# Nanobody mutants against a YbaK domain protein

The target was a YbaK/aminoacyl-tRNA synthetase-associated domain-containing protein from Bacillota.

Target sequence: MDLAHPEWNAKNLFIRDDKKRHYYLISVKGDKRVDLKTFRKRYGLRALSFASENDLLTIMGLTPGSVTPLGLLNDADCKVHFYLDAEFVGNLIGVHPNDNTATVWLNADTLVNLIKAHGNDVDIVELNG

Starting nanobody, numbered sequentially along the chain: QLQLVETGGGLVKPGGSLRLSCVVSGFFNAITLDAWVRQAPGKELEWVSTIFFRSDLKIYEDSVRGRFTISTDNAKNTLYLQMSSLKPEDTAVYYCARFGFGFGGFGSGNGPWGQGTQVTVSS

A model of the two together, with the target as the first chain:
């Protein structure tokens, strides 16, 4: 099994609404672009922006440059809603464990199961639809 | 500060067994789950298994299900991985990780990996 597929590394966007009440993590295939205006309209969300470095540290236990879905396992209040690009379904996903110097590989379905078992809301969505 | 020390690796023949241990220190009482990951020579890290602290739910990577068992001894603050029916493909350095509620004091999220413990399966 070849685990070195750079295109299956996740790019992770930690996002919040304009009222700082709702937080989202969007994971997409490496070089895919996500237009937050299009995303918010499609899913009926408020205006979105990237969450602050303080949010990242206090909610996810992460520092800038190290955003990863594994940080959701530190989200004590399960306040972050996880959106996973449907392109990962049935495939391996590469996620960083604590910074961007290493990648951990697992089945995307397993990642979803881990995050759901932790307690966060998870949706699998088509981001190129 | 969270510190994790992995032990119990070694050289075994195919079909053999090993029990890995991970002693955790410096942790506060906000544990969510523990995990094992491994890195084969020349490869990137691969998730192996997770155990959830409160529910005792155990989840395994497909290739190890039925052969590996994850468990904890909370009185000793120790995580275990019992490995049986070992295959050459299981050869790797094995690392443990601990995740918890709240900010900051956790393994793979914002803490260092331990040194790991080498498992070599060879005839």
């Amino acid at each position: 099994m070849d685990l070195a597929h750079p295109e299956w590394n996740a790019k992770n966007l930690f996002i919040r609404d304009d009222k700082k009440r709702h937080y989202y993590l969007i994971s997409v295939k490496g070089d895919k672009r996500v237009d937050l205006k299009t995303f918010r309209k499609r899913y009926g969300l408020r205006a979105l922006s990237f969450a602050s470095e303080n949010d990242l540290l206090t909610i996810m236990g992460l520092t800038p440059g190290s955003v990863t879905p594994l940080g959701l396992l530190n989200d004590a209040d399960c306040k972050v809603h996880f959106y996973l690009d449907a392109e990962f379904v049935g495939n391996l996903i590469g996620v960083h464990p604590n910074d961007n110097t290493a990648t951990v590989w697992l089945n995307a379905d397993t990642l979803v199961n881990l995050i759901k078992a932790h307690g966060n809301d998870v949706d699998i969505v088509e981001l190129n639809g | 500060q969270l510190q994790l020390v992995e032990t119990g690796g070694g050289l075994v023949k195919p079909g053999g067994s090993l029990r890995l241990s991970c002693v955790v220190s410096g942790f506060f009482n906000a544990i969510t789950l523990d995990a094992w990951v491994r890195q084969a020579p020349g490869k990137e890290l691969e998730w192996v298994s997770t155990i959830f602290f409160r529910s005792d739910l155990k989840i395994y990577e497909d290739s190890v299900r039925g052969r590996f068992t994850i468990s904890t001894d909370n009185a000793k603050n120790t995580l275990y991985l019992q490995m049986s029916s070992l295959k050459p493909e299981d050869t790797a350095v094995y690392y443990c990780a601990r995740f918890g509620f709240g900010f900051g004091g956790f393994g793979s999220g914002n803490g260092p990996w331990g040194q790991g413990t080498q498992v070599t399966v060879s005839s």

Nothing was measured here; all structures and outcomes were computed predictions.

## 1. F52N and G111V

The F52N/G111V mutant's predicted affinity was higher than that of the starting sequence. In CDR2, F52 had rested against target L114, A117 and H118, whereas the smaller, polar asparagine hydrogen-bonded to the backbone of target L73. In CDR3, G111 had lacked a stable contact, but valine packed against target N98 and formed a backbone hydrogen bond with target D99. The binder shifted, bringing its R98 into hydrogen bonding with target N98. Neither mutation could be credited alone, and both were carried forward as the parent sequence.

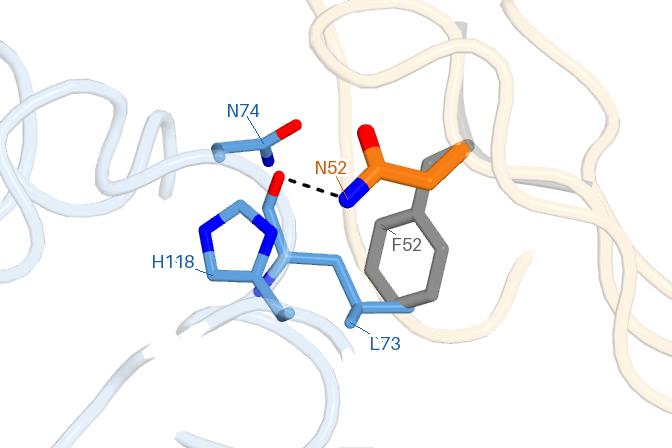
F52N near target L73, N74 and H118, with the old binder overlaid on the new pose (old side chain gray, new one orange, target residues blue). Throughout, dashed lines are the polar contacts of just the one model drawn; the text goes by what most predictions agree on, which may be fewer bonds.

## 2. R54H and G102T

The binder bearing R54H and G102T was predicted to stick about as well as the parent sequence. R54 had only grazed target A76, and histidine found no lasting partner; binder position 102 had none before or after. Contacts were traded elsewhere as the pose moved, suggesting that neither side chain mattered much in this background. The parent sequence was kept.

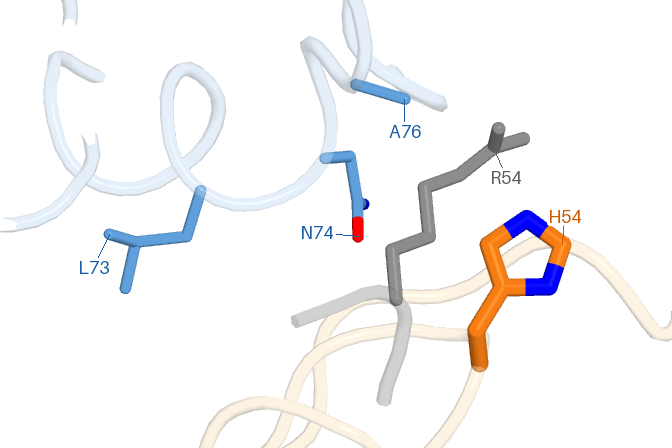
R54H with target L73, N74 and A76.

## 3. T50Q

For T50Q, modelled binding deteriorated relative to the parent sequence. The CDR2 threonine had brushed target L73, while the longer glutamine reached target L114. However, the binder moved, separating its framework V37 from target V104 and breaking the hydrogen bonds between its R98 and target N98. Accommodating a longer polar side chain probably cost more than the new contact returned, and T50Q was dropped.

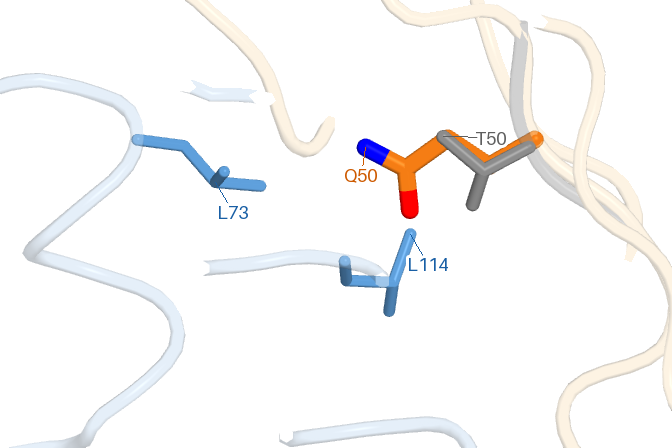
T50Q with target L73 and L114, the old binder overlaid on the new pose.

## 4. R54Q and G100I

As for R54Q with G100I, predicted binding suffered. R54 and CDR3 residue G100 had made marginal contact with target A76 and L62, respectively, and neither replacement engaged the target steadily. Binder F99 lost target V104, although other contacts appeared. Branched isoleucine may have restricted a loop that needed glycine's flexibility, but the contacts gave no clear explanation. Neither mutation was retained.

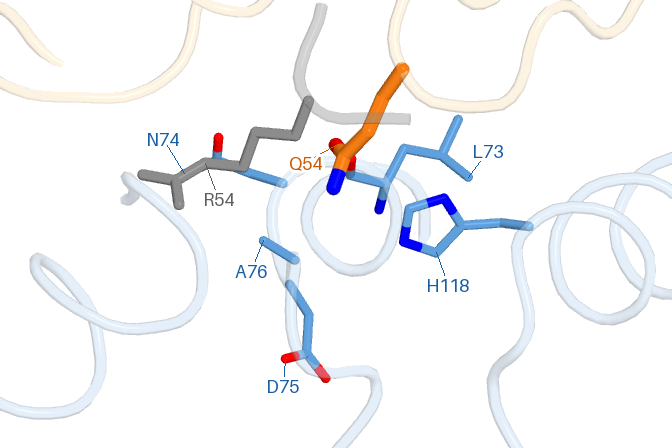
R54Q with target L73, N74, D75, A76 and H118.

## 5. I59L and G100E

The next mutant carried I59L and G100E, and it was modelled as a looser binder than the parent sequence. Leucine at CDR2 position 59 lay against target L114 just as isoleucine had. Glutamate at binder position 100 gave up glycine's faint contact with target L62 and added a charge with no steady target partner. Binder F99 again left target V104. That repetition cast suspicion on replacing G100 without isolating it, and the pair was discarded.

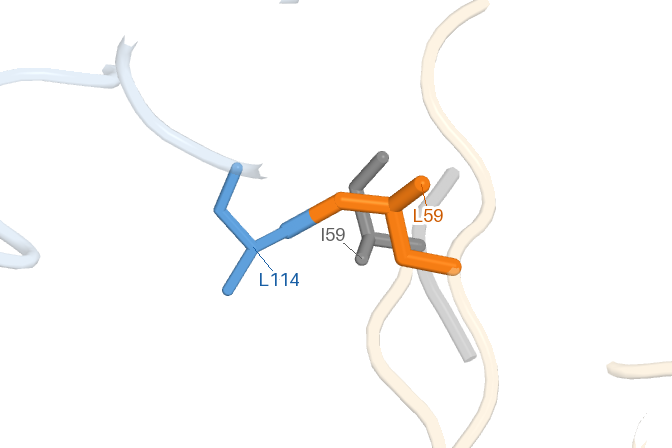
I59L with target L114.

## 6. S55Q

According to the structural model, S55Q increased binding to the target. The CDR2 serine had skimmed target H118, and glutamine made no stable contact, so the benefit appeared indirect. Binder T50 now packed against target L114 and binder F101 against target H118, while R98 lost one backbone interaction with target N98 and F99 lost target V104. Better coverage of the target helix bearing L114 and H118 may have outweighed those losses. S55Q entered the parent sequence.

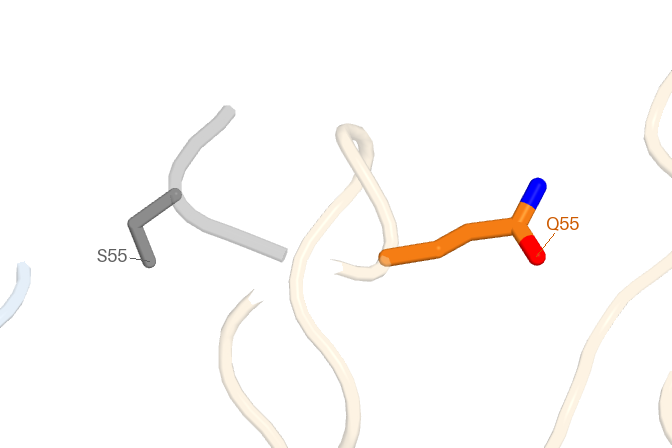
S55Q, with the old binder overlaid on the new pose and no target residue near enough to draw.

## 7. N52L and F103S

The N52L/F103S mutant's computed affinity was lower than that of the parent sequence. N52 no longer had a steady contact in the parent, and leucine reached target A117 and H118. CDR3 position 103 had no stable partner as either residue. The pose shifted, pulling binder V37, R98 and F99 from target V104, N98 and L70, respectively. Those losses plausibly outweighed the new packing, though either mutation could have caused them. The parent sequence stood.

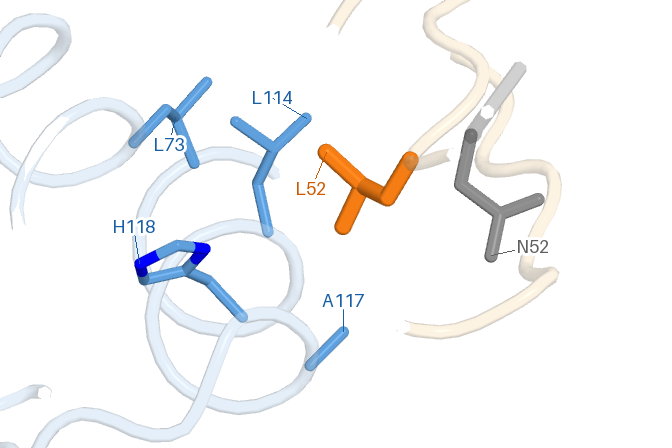
N52L with target L73, L114, A117 and H118.

## 8. G107V and V111G

The binder bearing G107V and V111G was expected to hold the target less well than the parent sequence. G107 had shared a backbone hydrogen bond with target G61, which valine did not keep. Returning binder position 111 to glycine removed the packing against target N98 and reduced the backbone bond with target D99 to a glancing contact. Each CDR3 mutation thus gave up an attachment to a target loop, and neither was carried forward.

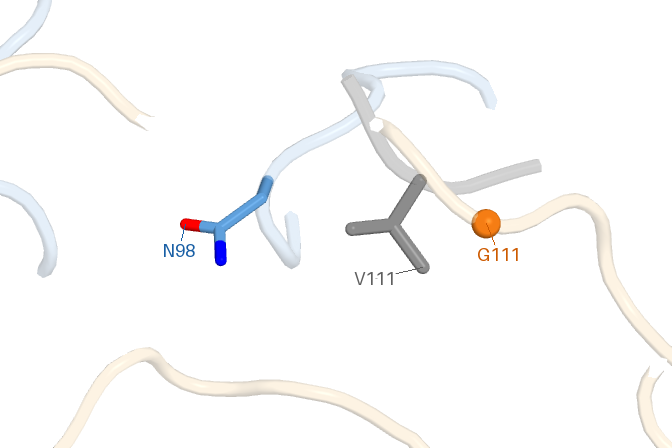
V111G with target N98.

## 9. G100D and S108L

With G100D and S108L, predicted binding deteriorated relative to the parent sequence. Aspartate exchanged glycine's light contacts with target L73 and N74 for an equally light one with target G61. S108 had skirted several target residues, including G61, N98 and D99, but leucine settled on none. The binder moved, and its T50 and F101 lost the helix contacts gained with S55Q. Added charge or bulk may have reshaped CDR3; both mutations were dropped.

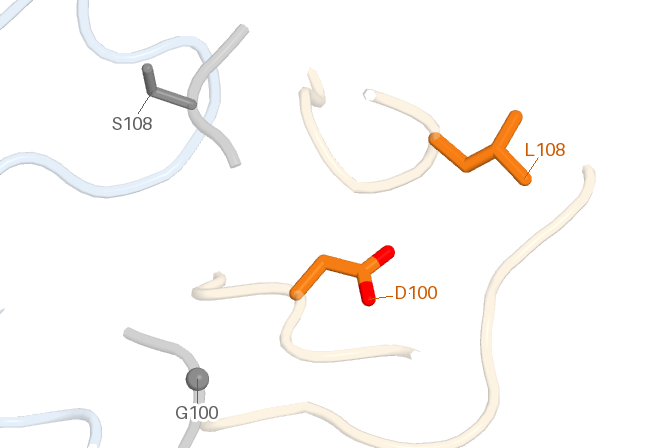
S108L and G100D, with the old binder overlaid on the new pose and no target residue near enough to draw.

## 10. F99R and V111T

In the case of F99R with V111T, predicted binding suffered severely. F99 had covered a hydrophobic patch formed by target L70, V95 and P97, while V111 had engaged target N98 and D99. The mutant could not be placed reliably on the target, so its contacts were unknown. Arginine's charge seemed a poor match for that patch, although the more polar threonine could also have contributed. The parent sequence was unchanged.

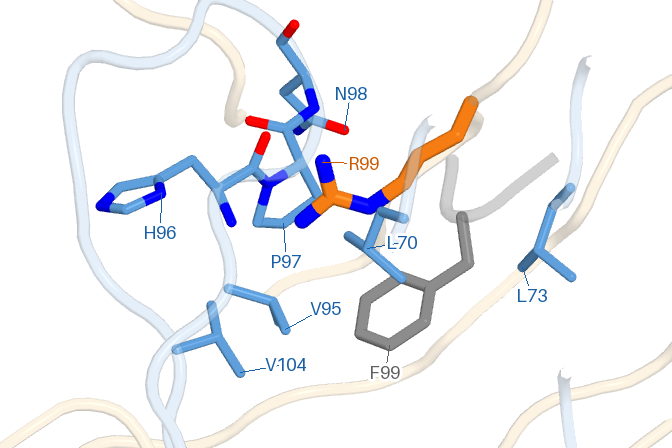
F99R overlaid on the earlier pose, with target L70, L73, V95, H96, P97, N98 and V104.

## 11. L33I and N52L

L33I and N52L were evaluated together, and the result was a tighter predicted binder than the parent sequence. CDR1 position 33 had no lasting contact as either residue. Leucine at 52 replaced an unengaged asparagine and packed against target L114 and A117, a nonpolar surface suited to it. Binder Q55 now lay against target H118 and hydrogen-bonded to its backbone, and R54 met target A76, while F101 left target L73 and H118. Since N52L had fared worse alongside F103S, the accompanying mutation evidently mattered. Both L33I and N52L joined the parent sequence.

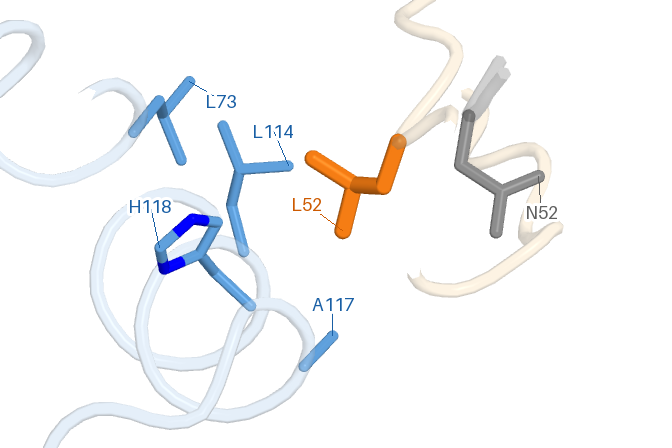
N52L with target L73, L114, A117 and H118.

## 12. A97K and V111I

According to the model, A97K with V111I greatly decreased binding. Lysine at CDR3 position 97 still touched target P97, as alanine had, but isoleucine lost valine's hold on target N98 and D99. In the shifted pose, binder R98 and W113 also parted from target N98. Both replacements were larger, suggesting little spare room beside this target loop, though lysine's charge was another possible cause. Neither was kept.

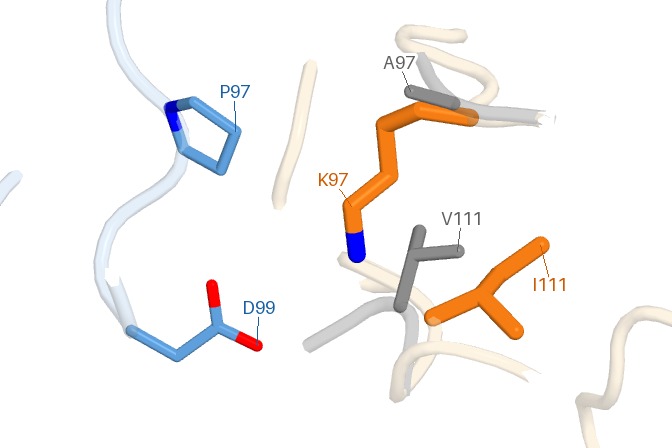
A97K and V111I with target P97 and D99, the old binder overlaid on the new pose.

## 13. L57Q

The L57Q mutant's predicted affinity was about the same as that of the parent sequence. Leucine and glutamine both only brushed target A117, and binder V111 switched its backbone hydrogen bond from target D99 to N98. This CDR2 position seemed peripheral enough to accept either a nonpolar or a polar side chain. The parent sequence retained L57.

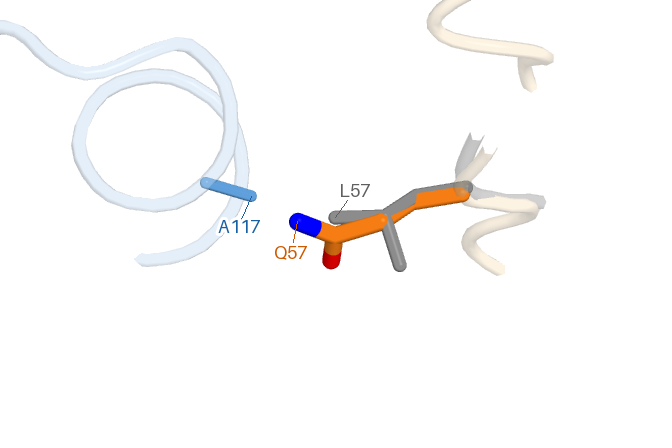
L57Q with target A117.

## 14. L52W

The binder bearing L52W was predicted to stick worse than the parent sequence. Tryptophan kept leucine's contacts with target L114 and A117 and added packing and a hydrogen bond with target H118. Yet the pose shifted: binder V37 left target V104, R54 left target A76, and Q55 lost its bond to the backbone of target H118. The large ring apparently gained local contacts at the expense of the wider fit, and L52 was retained.

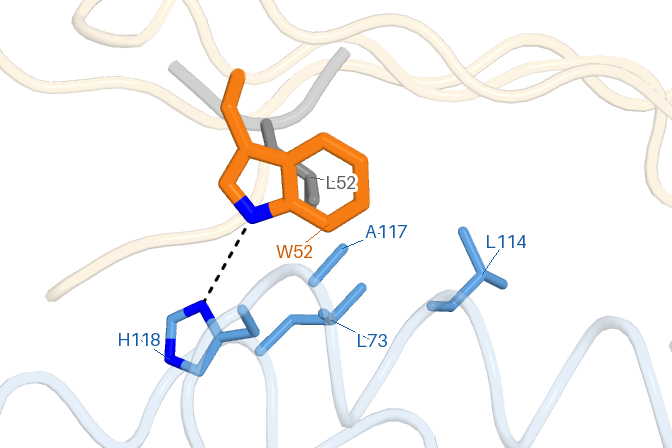
L52W with target L73, L114, A117 and H118.

## 15. F99E and G100H

For F99E with G100H, computed binding deteriorated sharply relative to the parent sequence. F99 had occupied the target's L70/V95/P97 patch, with G100 lightly touching target L73 and N74. No dependable pose emerged for the mutant. A carboxylate would be costly to bury on that patch, and histidine might have crowded the loop, but the two effects could not be separated. Both mutations were discarded.

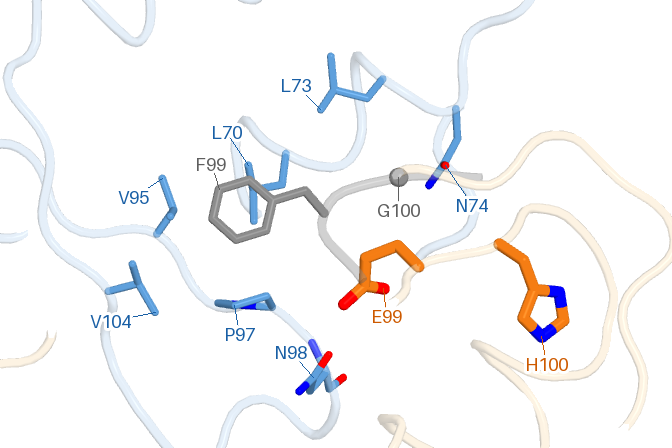
F99E and G100H overlaid on the earlier pose, with target L70, L73, N74, V95, P97, N98 and V104.

## 16. R54G and G107D

As for R54G with G107D, modelled binding suffered heavily. Glycine removed the side chain that now rested on target A76, and aspartate lost G107's slight contacts with target L57 and G61. As the binder moved, its Q55 disengaged from target H118 and its A97 from target P97. Both CDR2 and CDR3 thus lost support, with neither mutation identifiable as the main cause. The parent sequence stood.

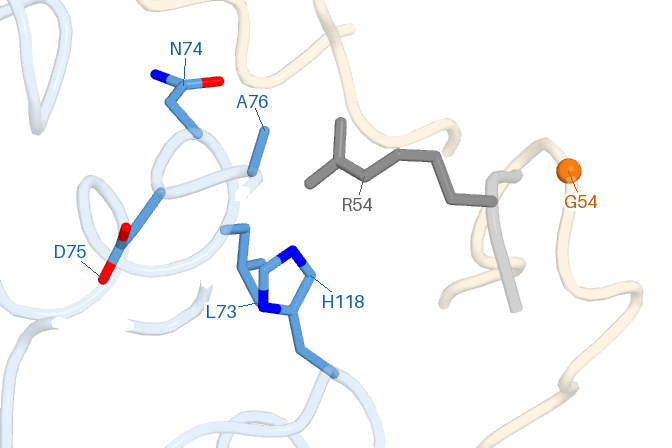
R54G with target L73, N74, D75, A76 and H118.

## 17. F99R and S108L

This mutant combined F99R and S108L, and it was predicted to be a far looser binder than the parent sequence. In a shifted pose, arginine lay against target L73 instead of phenylalanine's partners, target L70, V95 and P97. Leucine lost S108's faint contact with target T63, and binder V111 lost its backbone bond with target D99. The result again suggested that the patch disfavored charge, although position 99 had never been mutated alone. Neither mutation was adopted.

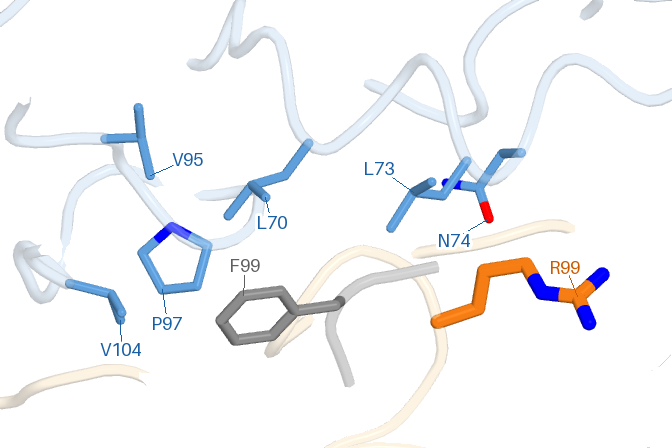
F99R with target L70, L73, N74, V95, P97 and V104.

## 18. G109Y and V111K

According to the structural model, G109Y with V111K decreased binding. Binder position 109 had no stable contact as glycine or tyrosine, while lysine lost valine's interactions with target N98 and D99. The pose changed, and binder A97, R98 and F99 lost contacts with target P97, N98 and V95, respectively. A long, charged side chain probably fitted this spot less well than compact valine, though tyrosine might also have altered the loop. The pair was dropped.

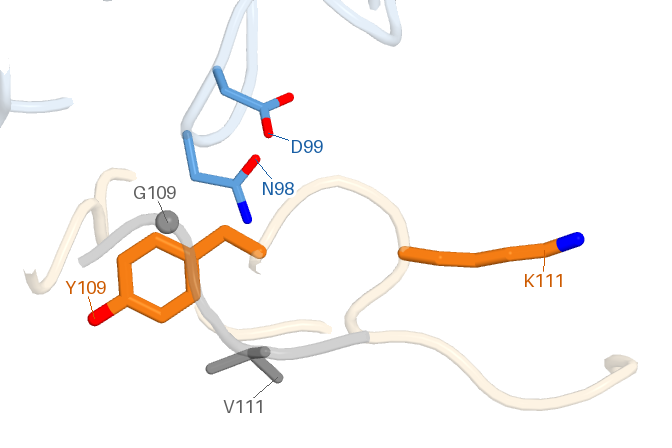
V111K and G109Y with target N98 and D99, the old binder overlaid on the new pose.

## The final design and what the target favored

Mutant 11 was the best overall, with predicted binding far better than that of the starting sequence. It differed from the start by L33I, F52L, S55Q and G111V, and its interface was modelled with confidence.

Final sequence: QLQLVETGGGLVKPGGSLRLSCVVSGFFNAITIDAWVRQAPGKELEWVSTILFRQDLKIYEDSVRGRFTISTDNAKNTLYLQMSSLKPEDTAVYYCARFGFGFGGFGSGNVPWGQGTQVTVSS

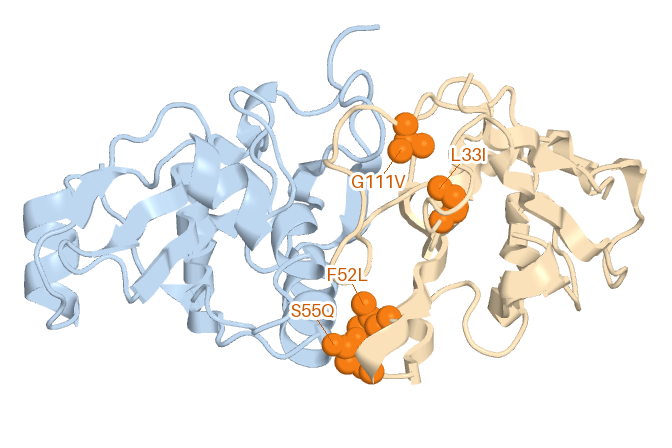
The final complex, with the target pale blue, the binder pale orange and side chains that differ from the start as orange spheres.

In the predictions, the binder's framework lay along a target strand. Binder L45 and W47 formed backbone hydrogen bonds with target W105, V37 and L45 covered target V104, and W47 met target L106 and T110. Binder E44 engaged target A4 and W105, while W113 spanned target P97, N98, A102 and V104. These positions were never mutated, so their preferences remained untested.

In CDR3, the predictions favored hydrophobic F99 on target L70, V95 and P97, small A97 against target P97, and compact V111 beside target N98 and D99. In CDR2, they favored medium-sized, nonpolar L52 on target L114 and A117, supported by short T50 and aliphatic I59, with Q55 able to hydrogen-bond to the backbone of target H118.

Single mutations argued against glutamine at binder position 50 and tryptophan at 52. Paired mutations argued, less conclusively, against charge at 99, added bulk at 97 or 108, and replacement of G100, G107 or V111. Overall, the predictions favored side chains that met the target's nonpolar surfaces while leaving CDR3 seated on the target's P97–D99 loop.